Researcher: The target is a lipocalin family protein from Flavobacterium, possibly just one domain of it. The site consists mostly of strands and loops, with a short helical stretch.

Target sequence: MKKITLYLSALILLSFTIQQFSETNLIGKWKIIKIKNNVGSEIGASAFYGQTFTYKNDHTIVHFNPENSLYKEQTGKWELVENIIYHYDDEQEKNQFGKIIKLNHTEFVVEQTKDKIVTTIFYKRIK

Starting nanobody: QVQLQESGGGLVQAGGSLRLSCAASGNIFGILGMGWYRQAPGKEREFVAAIGFSGNAEYADSVKGRFTISRDNAKNTVYLQMNSLKPEDTAVYYCASLNLLYWGQGTQVTVSS

Predicted structure:
Amino acid sequence: MKKITLYLSALILLSFTIQQFSETNLIGKWKIIKIKNNVGSEIGASAFYGQTFTYKNDHTIVHFNPENSLYKEQTGKWELVENIIYHYDDEQEKNQFGKIIKLNHTEFVVEQTKDKIVTTIFYKRIK
Amino acid sequence: QVQLQESGGGLVQAGGSLRLSCAASGNIFGILGMGWYRQAPGKEREFVAAIGFSGNAEYADSVKGRFTISRDNAKNTVYLQMNSLKPEDTAVYYCASLNLLYWGQGTQVTVSS
Repeated sequence: MKKITLYLSALILLSFTIQQFSETNLIGKWKIIKIKNNVGSEIGASAFYGQTFTYKNDHTIVHFNPENSLYKEQTGKWELVENIIYHYDDEQEKNQFGKIIKLNHTEFVVEQTKDKIVTTIFYKRIK
Repeated sequence: QVQLQESGGGLVQAGGSLRLSCAASGNIFGILGMGWYRQAPGKEREFVAAIGFSGNAEYADSVKGRFTISRDNAKNTVYLQMNSLKPEDTAVYYCASLNLLYWGQGTQVTVSS
């Protein structure tokens, strides 16, 4: 019994080779200040007024949107593997949210790519 | 998963009008707003219009004054009113979330001269 538990713990540790963007810097509350893409749009902060995105220490993510009467608050899970953030809903499909381009205490920039379209999302820490 | 469904495409004479609709359904976690993009044969997909949940709209220069994007908050639906259509507006029109992670299957718009 004790050997099996030790093996499982060791296997988990050996499978963790992560490149560090710091989860400490990601944890917190963020607002979008703009979205840019390579198909000719730039969308400013006013489109996202009042929305916040909170990455919690327990690996939950909360999207608050006061303008959305149906879905004011939605929750999910997050995981950071190297420079890639994944989001999960309760249906547990792993969705690559994006690649971190910049992450420090005040700034968070993520790049998303789908079908040759590149989108960059710029966040600023609220708290 | 989020599903986006376009409707309202078709064949129209130059100078005519069409109204496209895009309905969002399913788990909408991560949707920030919605927009319209288009792809003509042999061309890159390009931006047409976008609208945030706050109602702010953005347009490509080529469609300003002719196209209007709007939304119905209660239905999670956005609309693209296309007026004064030109043959160069011929394309497949795609609905997409503003972060471009979710796309509809597209609706064909054909403007004959």

Modeller: Every structure and binding outcome here is computed from a model of the interface, not measured. Numbering runs sequentially along each chain, without an antibody scheme.

Researcher: In the binder, F29 of CDR1 lies against target I61, H63, Q74, T75 and H87, and F53 of CDR2 against target N68. Any binding benefit from F29S/F53Y?

Modeller: None. It's a predicted liability, and no reliable pose emerges. Serine probably cannot cover the phenylalanine's broad patch, but either mutation could be responsible.

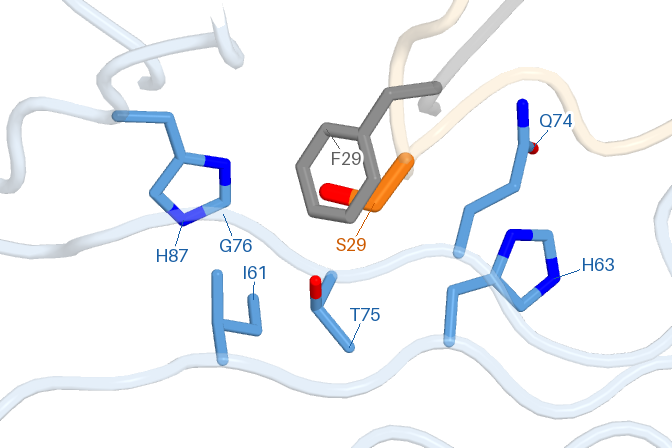
F29S beside target I61, H63, Q74 and H87, with the old side chain gray, the new one orange and target residues blue. Here and below, any dashes link polar atoms that lie close in one sampled model; the discussion ignores those that don't recur across predictions.

Researcher: F53L/L100Y changes binder F53 along with CDR3's L100, which touches target N37 and I117. Does this design bind more tightly than the starting sequence?

Modeller: No, predicted binding is weaker. The pose is again too uncertain to identify a cause.

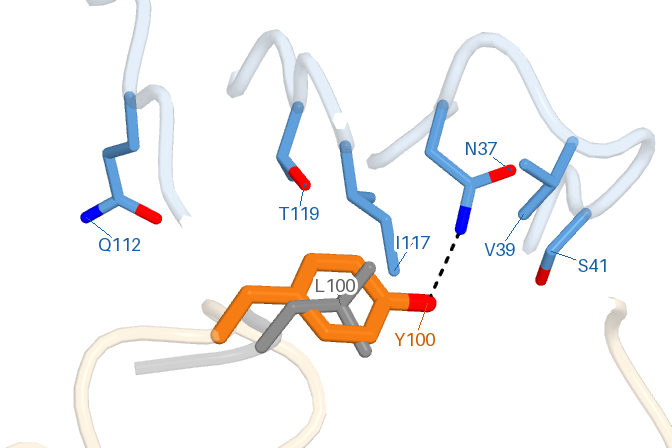
L100Y with target N37, V39, I117 and T119.

Researcher: Binder L32, in CDR1, nestles among the target's I32, F48 and F53. After L32I, is binding more or less avid?

Modeller: More avid, the model suggests, so this becomes the parent sequence. Isoleucine keeps those hydrophobic partners and adds a backbone hydrogen bond to target Q51. Binder F29, F53 and E58 also gain contacts, so the altered branching may seat the loop better.

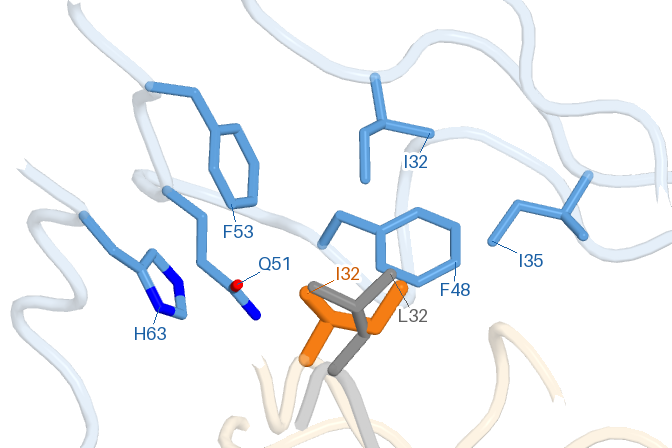
L32I with target I32, F48, Q51 and F53.

Researcher: Binder F29 now also reaches target G76. CDR3's L101 rests on target F97 and Q112, its backbone bonded to K114. In which direction does F29L/L101H push binding?

Modeller: Downward, by prediction. Leucine retains only target Q74 and T75, while histidine keeps the backbone bond but loses the packing. Either loss could matter.

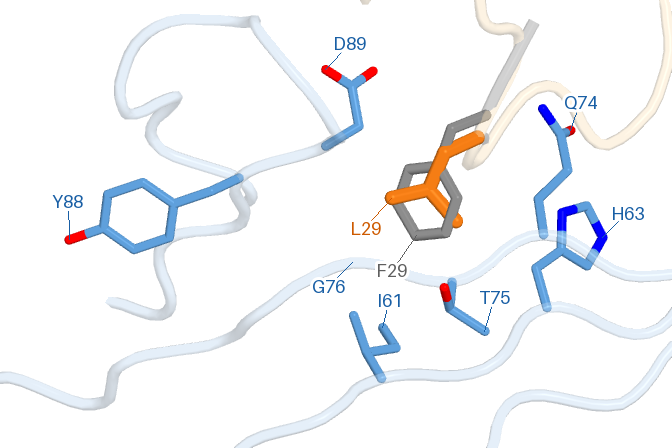
F29L with target I61, H63, Q74 and T75.

Researcher: CDR2's N56 hydrogen-bonds to the backbone of target S46, and CDR3's N99 only grazes the target around Q112 and T119. True or false: N56R/N99S changes binding very little.

Modeller: False; modelled binding deteriorates. Arginine still bonds to S46 and reaches target A47, while serine contributes little. Binder framework residue F47 loses its backbone bond to target V39, perhaps reflecting an unfavorable shift.

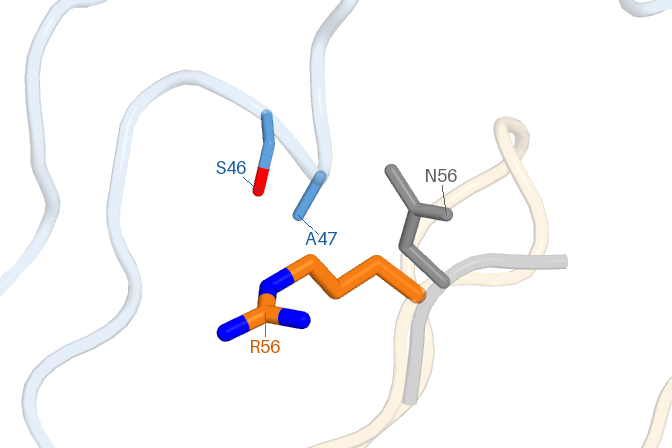
N56R with target S46 and A47.

Researcher: CDR2's A50 touches target I43. Is A50V neutral as far as binding goes?

Modeller: No, it's predicted to be severely detrimental. Valine touches the same residue, so the contacts don't explain it. There may be too little room for a branched side chain.

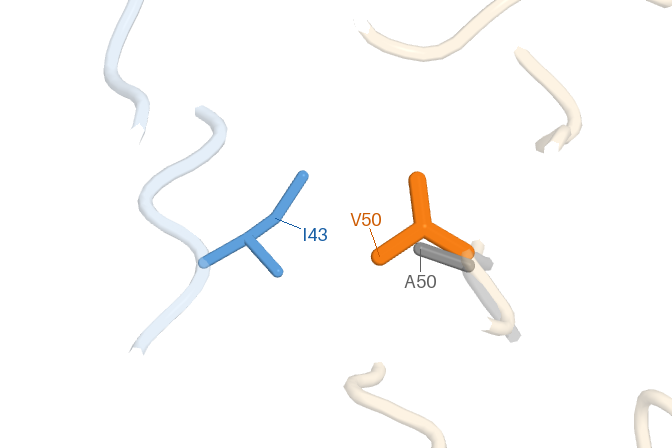
A50V with target I43.

Researcher: CDR2's E58 also leans on target I43. Any benefit from E58D?

Modeller: None; it's an expected liability. Aspartate leaves I43 and merely brushes target E42, and binder F47 loses its backbone bond. The charge is unchanged, so glutamate's extra reach probably matters.

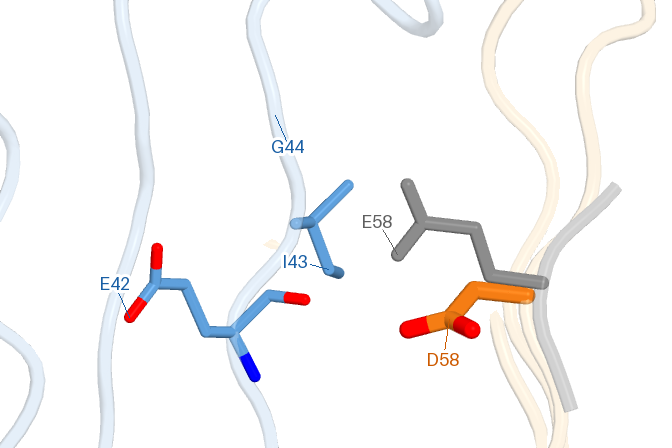
E58D with target E42, I43 and G44.

Researcher: F53Q/L101Y replaces binder F53, now against the target loop at N65, E67 and N68, and L101, beside target F97 and Q112. Is binding tighter than for the parent sequence?

Modeller: No, it's computed to be weaker. Glutamine touches target Q51 and E67 and forms a backbone bond with A47, but gives up N65 and N68. Tyrosine moves onto target K114. The new contacts apparently don't repay those lost.

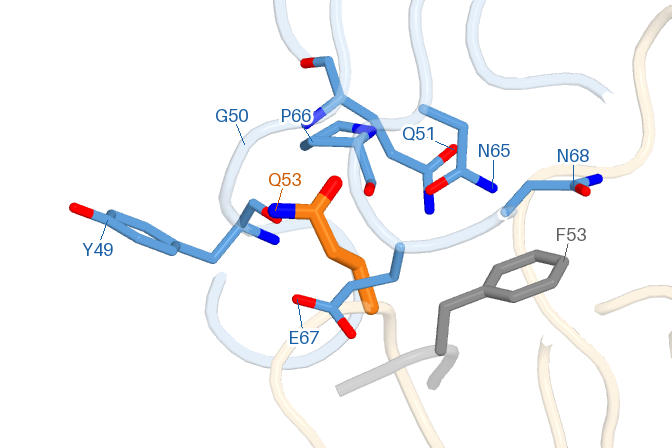
F53Q with target Q51, N65, E67 and N68.

Researcher: CDR2's S54 skims target S46, Y49 and E67, while CDR3's L98 sits against target I43 and F48. More or less avid after S54N/L98F?

Modeller: Less avid, according to the prediction. Asparagine bonds to the S46 backbone and phenylalanine keeps leucine's partners, but binder A50 leaves I43. The ring might crowd that area, though its effect isn't isolated.

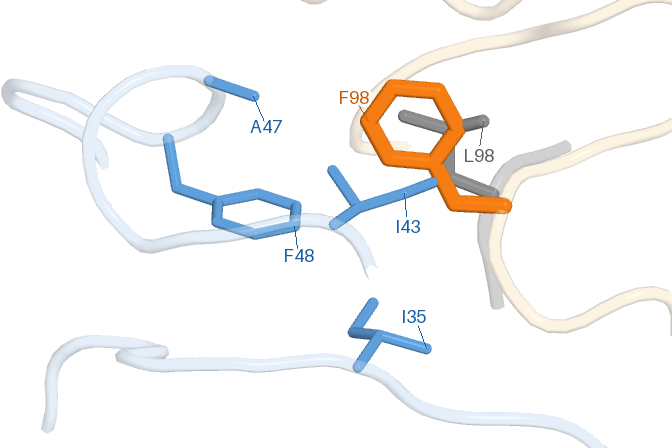
L98F with target I35, I43 and F48.

Researcher: Binder I32 occupies the patch formed by target I32, F48 and F53. Which way does I32F push binding?

Modeller: Downward, in the model, even though the ring keeps those partners and adds target F97. The contacts offer no explanation; the larger side chain may simply fit less comfortably.

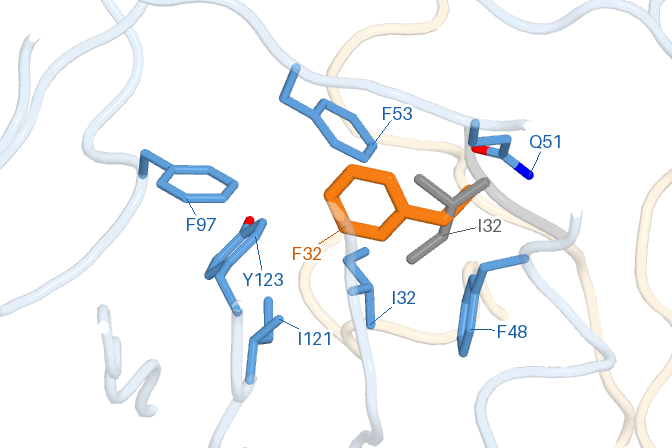
I32F with target I32, F48, F53 and F97.

Researcher: L98M/L101P alters the CDR3 leucines that touch target I43 and F48, and F97 and Q112, respectively. True or false: binding changes very little.

Modeller: False; predicted binding worsens. Methionine keeps its partners, while proline shifts to target K114. Binder F53 loses target E67 and N68, suggesting that the disturbance spreads beyond CDR3.

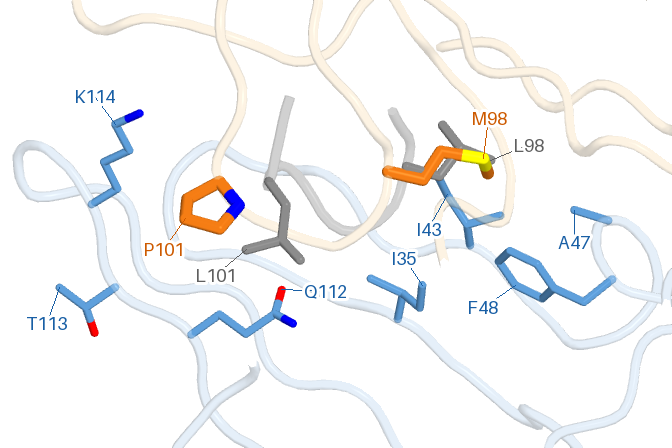
L98M/L101P with target I43, F48, Q112 and K114.

Researcher: CDR1's I31 has only glancing contact with target Q51, H63 and N65. Is I31L neutral?

Modeller: No, it's beneficial in the prediction, and it's carried forward. Leucine is just as detached, but binder N99 gains a backbone bond to target T119 and L100 settles on I117, while F29 leaves H63. The benefit is probably indirect.

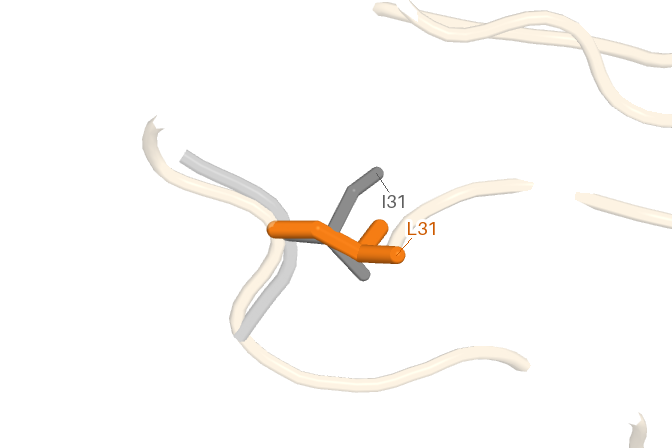
I31L, with no target residue close enough to be drawn.

Researcher: Binder F53 still covers target N65, E67 and N68. Any benefit from F53R?

Modeller: None. It's a major predicted liability. Arginine scarcely meets target A47 and E67, and forms no salt bridge despite the nearby acid. This polar loop seems to suit a phenyl ring better than a flexible, charged chain.

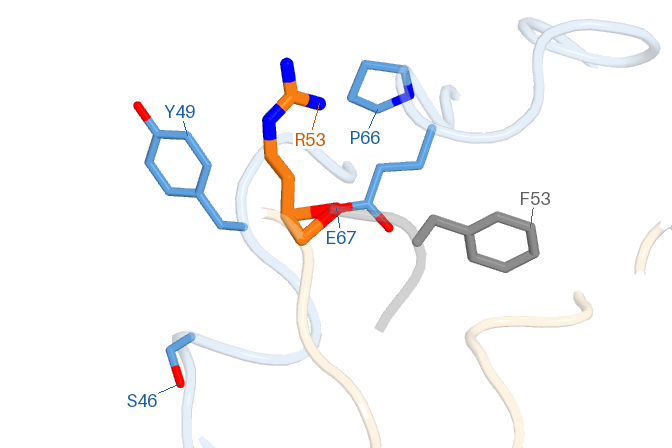
F53R with target S46, Y49 and E67, the old binder laid onto the new pose.

Researcher: I32T changes the binder residue facing target I32, F48 and F53. Does it bind more tightly than the parent sequence?

Modeller: No, binding is expected to weaken. Threonine keeps the aromatic partners and touches target Q51, but loses the target's I32. It branches like isoleucine, so size and hydrophobicity likely count too.

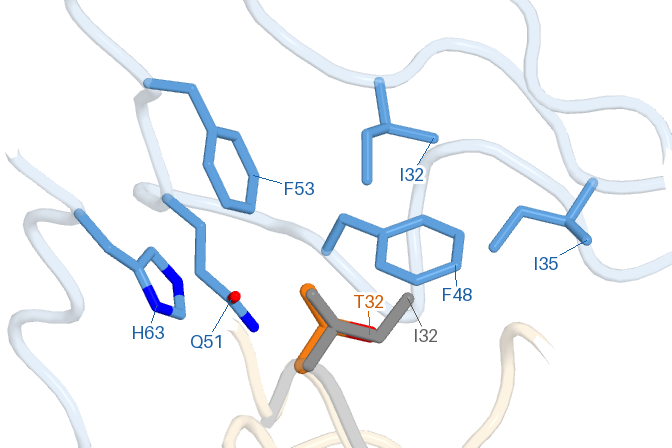
I32T with target I32, F48, Q51 and F53.

Researcher: Binder L100 rests on target N37 and I117, and L101 on Q112, with a backbone bond to K114. More or less avid after L100A/L101Q?

Modeller: More avid, the model indicates, making this the parent sequence. Alanine makes little contact, and glutamine keeps Q112 without the K114 bond. Binder Y37 switches its hydrogen bond from target S41 to N37, and binder N99 bonds to Q112. Less bulk may let these polar groups meet, though neither mutation can take sole credit.

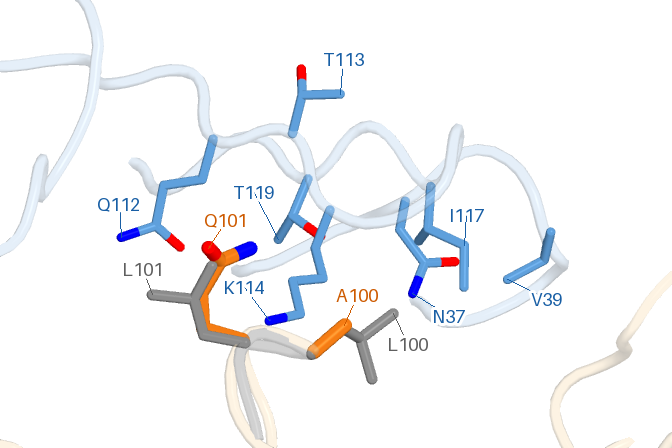
L100A/L101Q with target N37, Q112, K114 and I117.

Researcher: F53W/N99H replaces binder F53, on target N65, E67 and N68, and N99, now bonded to target Q112 and T119. In which direction does binding move?

Modeller: Sharply downward, as modelled. Tryptophan keeps the loop contacts. Histidine reaches target F53, F97 and I121 and bonds to Y123, but drops T119. Binder I28, F29 and I32 lose target Y71, T75 and I32, respectively, so the added bulk may dislodge CDR1.

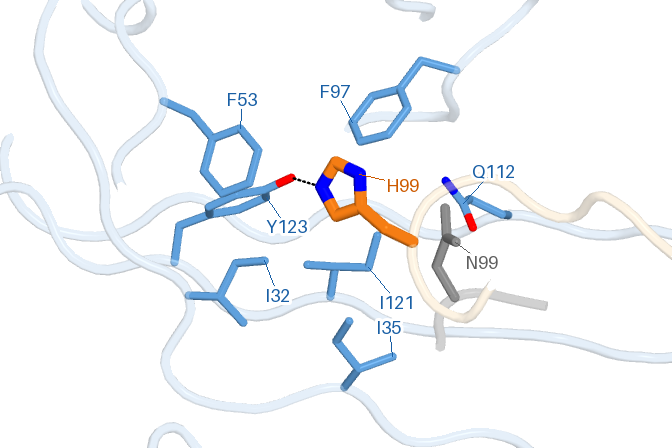
N99H with target F53, F97, I121 and Y123.

Researcher: Binder A50 touches target I43, whereas CDR3's Y102 has no lasting target contact. True or false: A50G/Y102F changes binding very little.

Modeller: False; predicted binding improves, and both mutations are kept. Neither new residue touches the target steadily, so the contacts don't explain the gain. Extra room near I43 would fit valine's poor showing, but Y102F could contribute too.

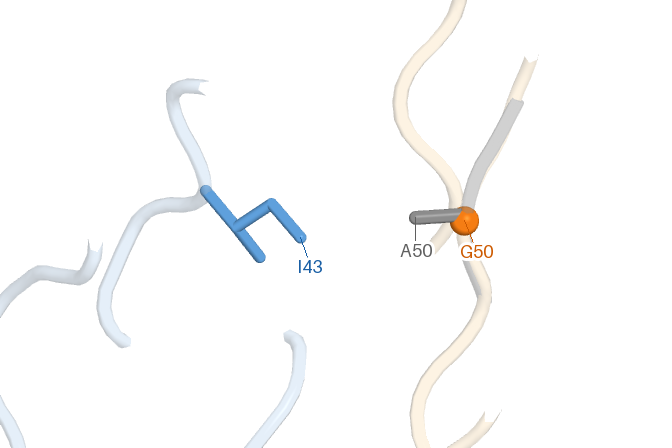
A50G with target I43.

Researcher: Which design is best overall?

Modeller: That last one, carrying I31L/L32I/A50G/L100A/L101Q/Y102F. It is predicted to bind far better than the start, with a confidently modelled interface.

Final sequence: QVQLQESGGGLVQAGGSLRLSCAASGNIFGLIGMGWYRQAPGKEREFVAGIGFSGNAEYADSVKGRFTISRDNAKNTVYLQMNSLKPEDTAVYYCASLNAQFWGQGTQVTVSS

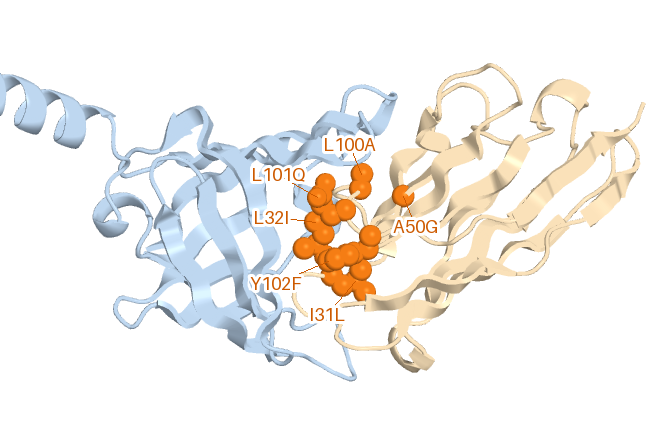
The final complex, with the target pale blue, the binder pale orange and side chains that differ from the start as orange spheres.

Researcher: What does this target want from a binder?

Modeller: The predictions favor a medium-sized hydrophobic residue, isoleucine, at binder position 32 against target I32, F48 and F53. They favor phenylalanine at 29, across target I61, Q74 and H87, and at 53, against the N65 to N68 loop, although most alternatives there came with other mutations. Around target I43, they favor binder L98, the reach of E58 and a very small residue at 50.

Binder Y37, F47 and N99 supply hydrogen bonds to target N37, V39, Q112 and T119. Leucine at 31 and the alanine and glutamine pair at 100 and 101 appear to help indirectly. The clearest things to avoid are valine at 50, arginine at 53 and the F53W/N99H combination, followed by a ring or a small polar residue at 32 and aspartate at 58. Extra contacts alone don't guarantee better predicted binding.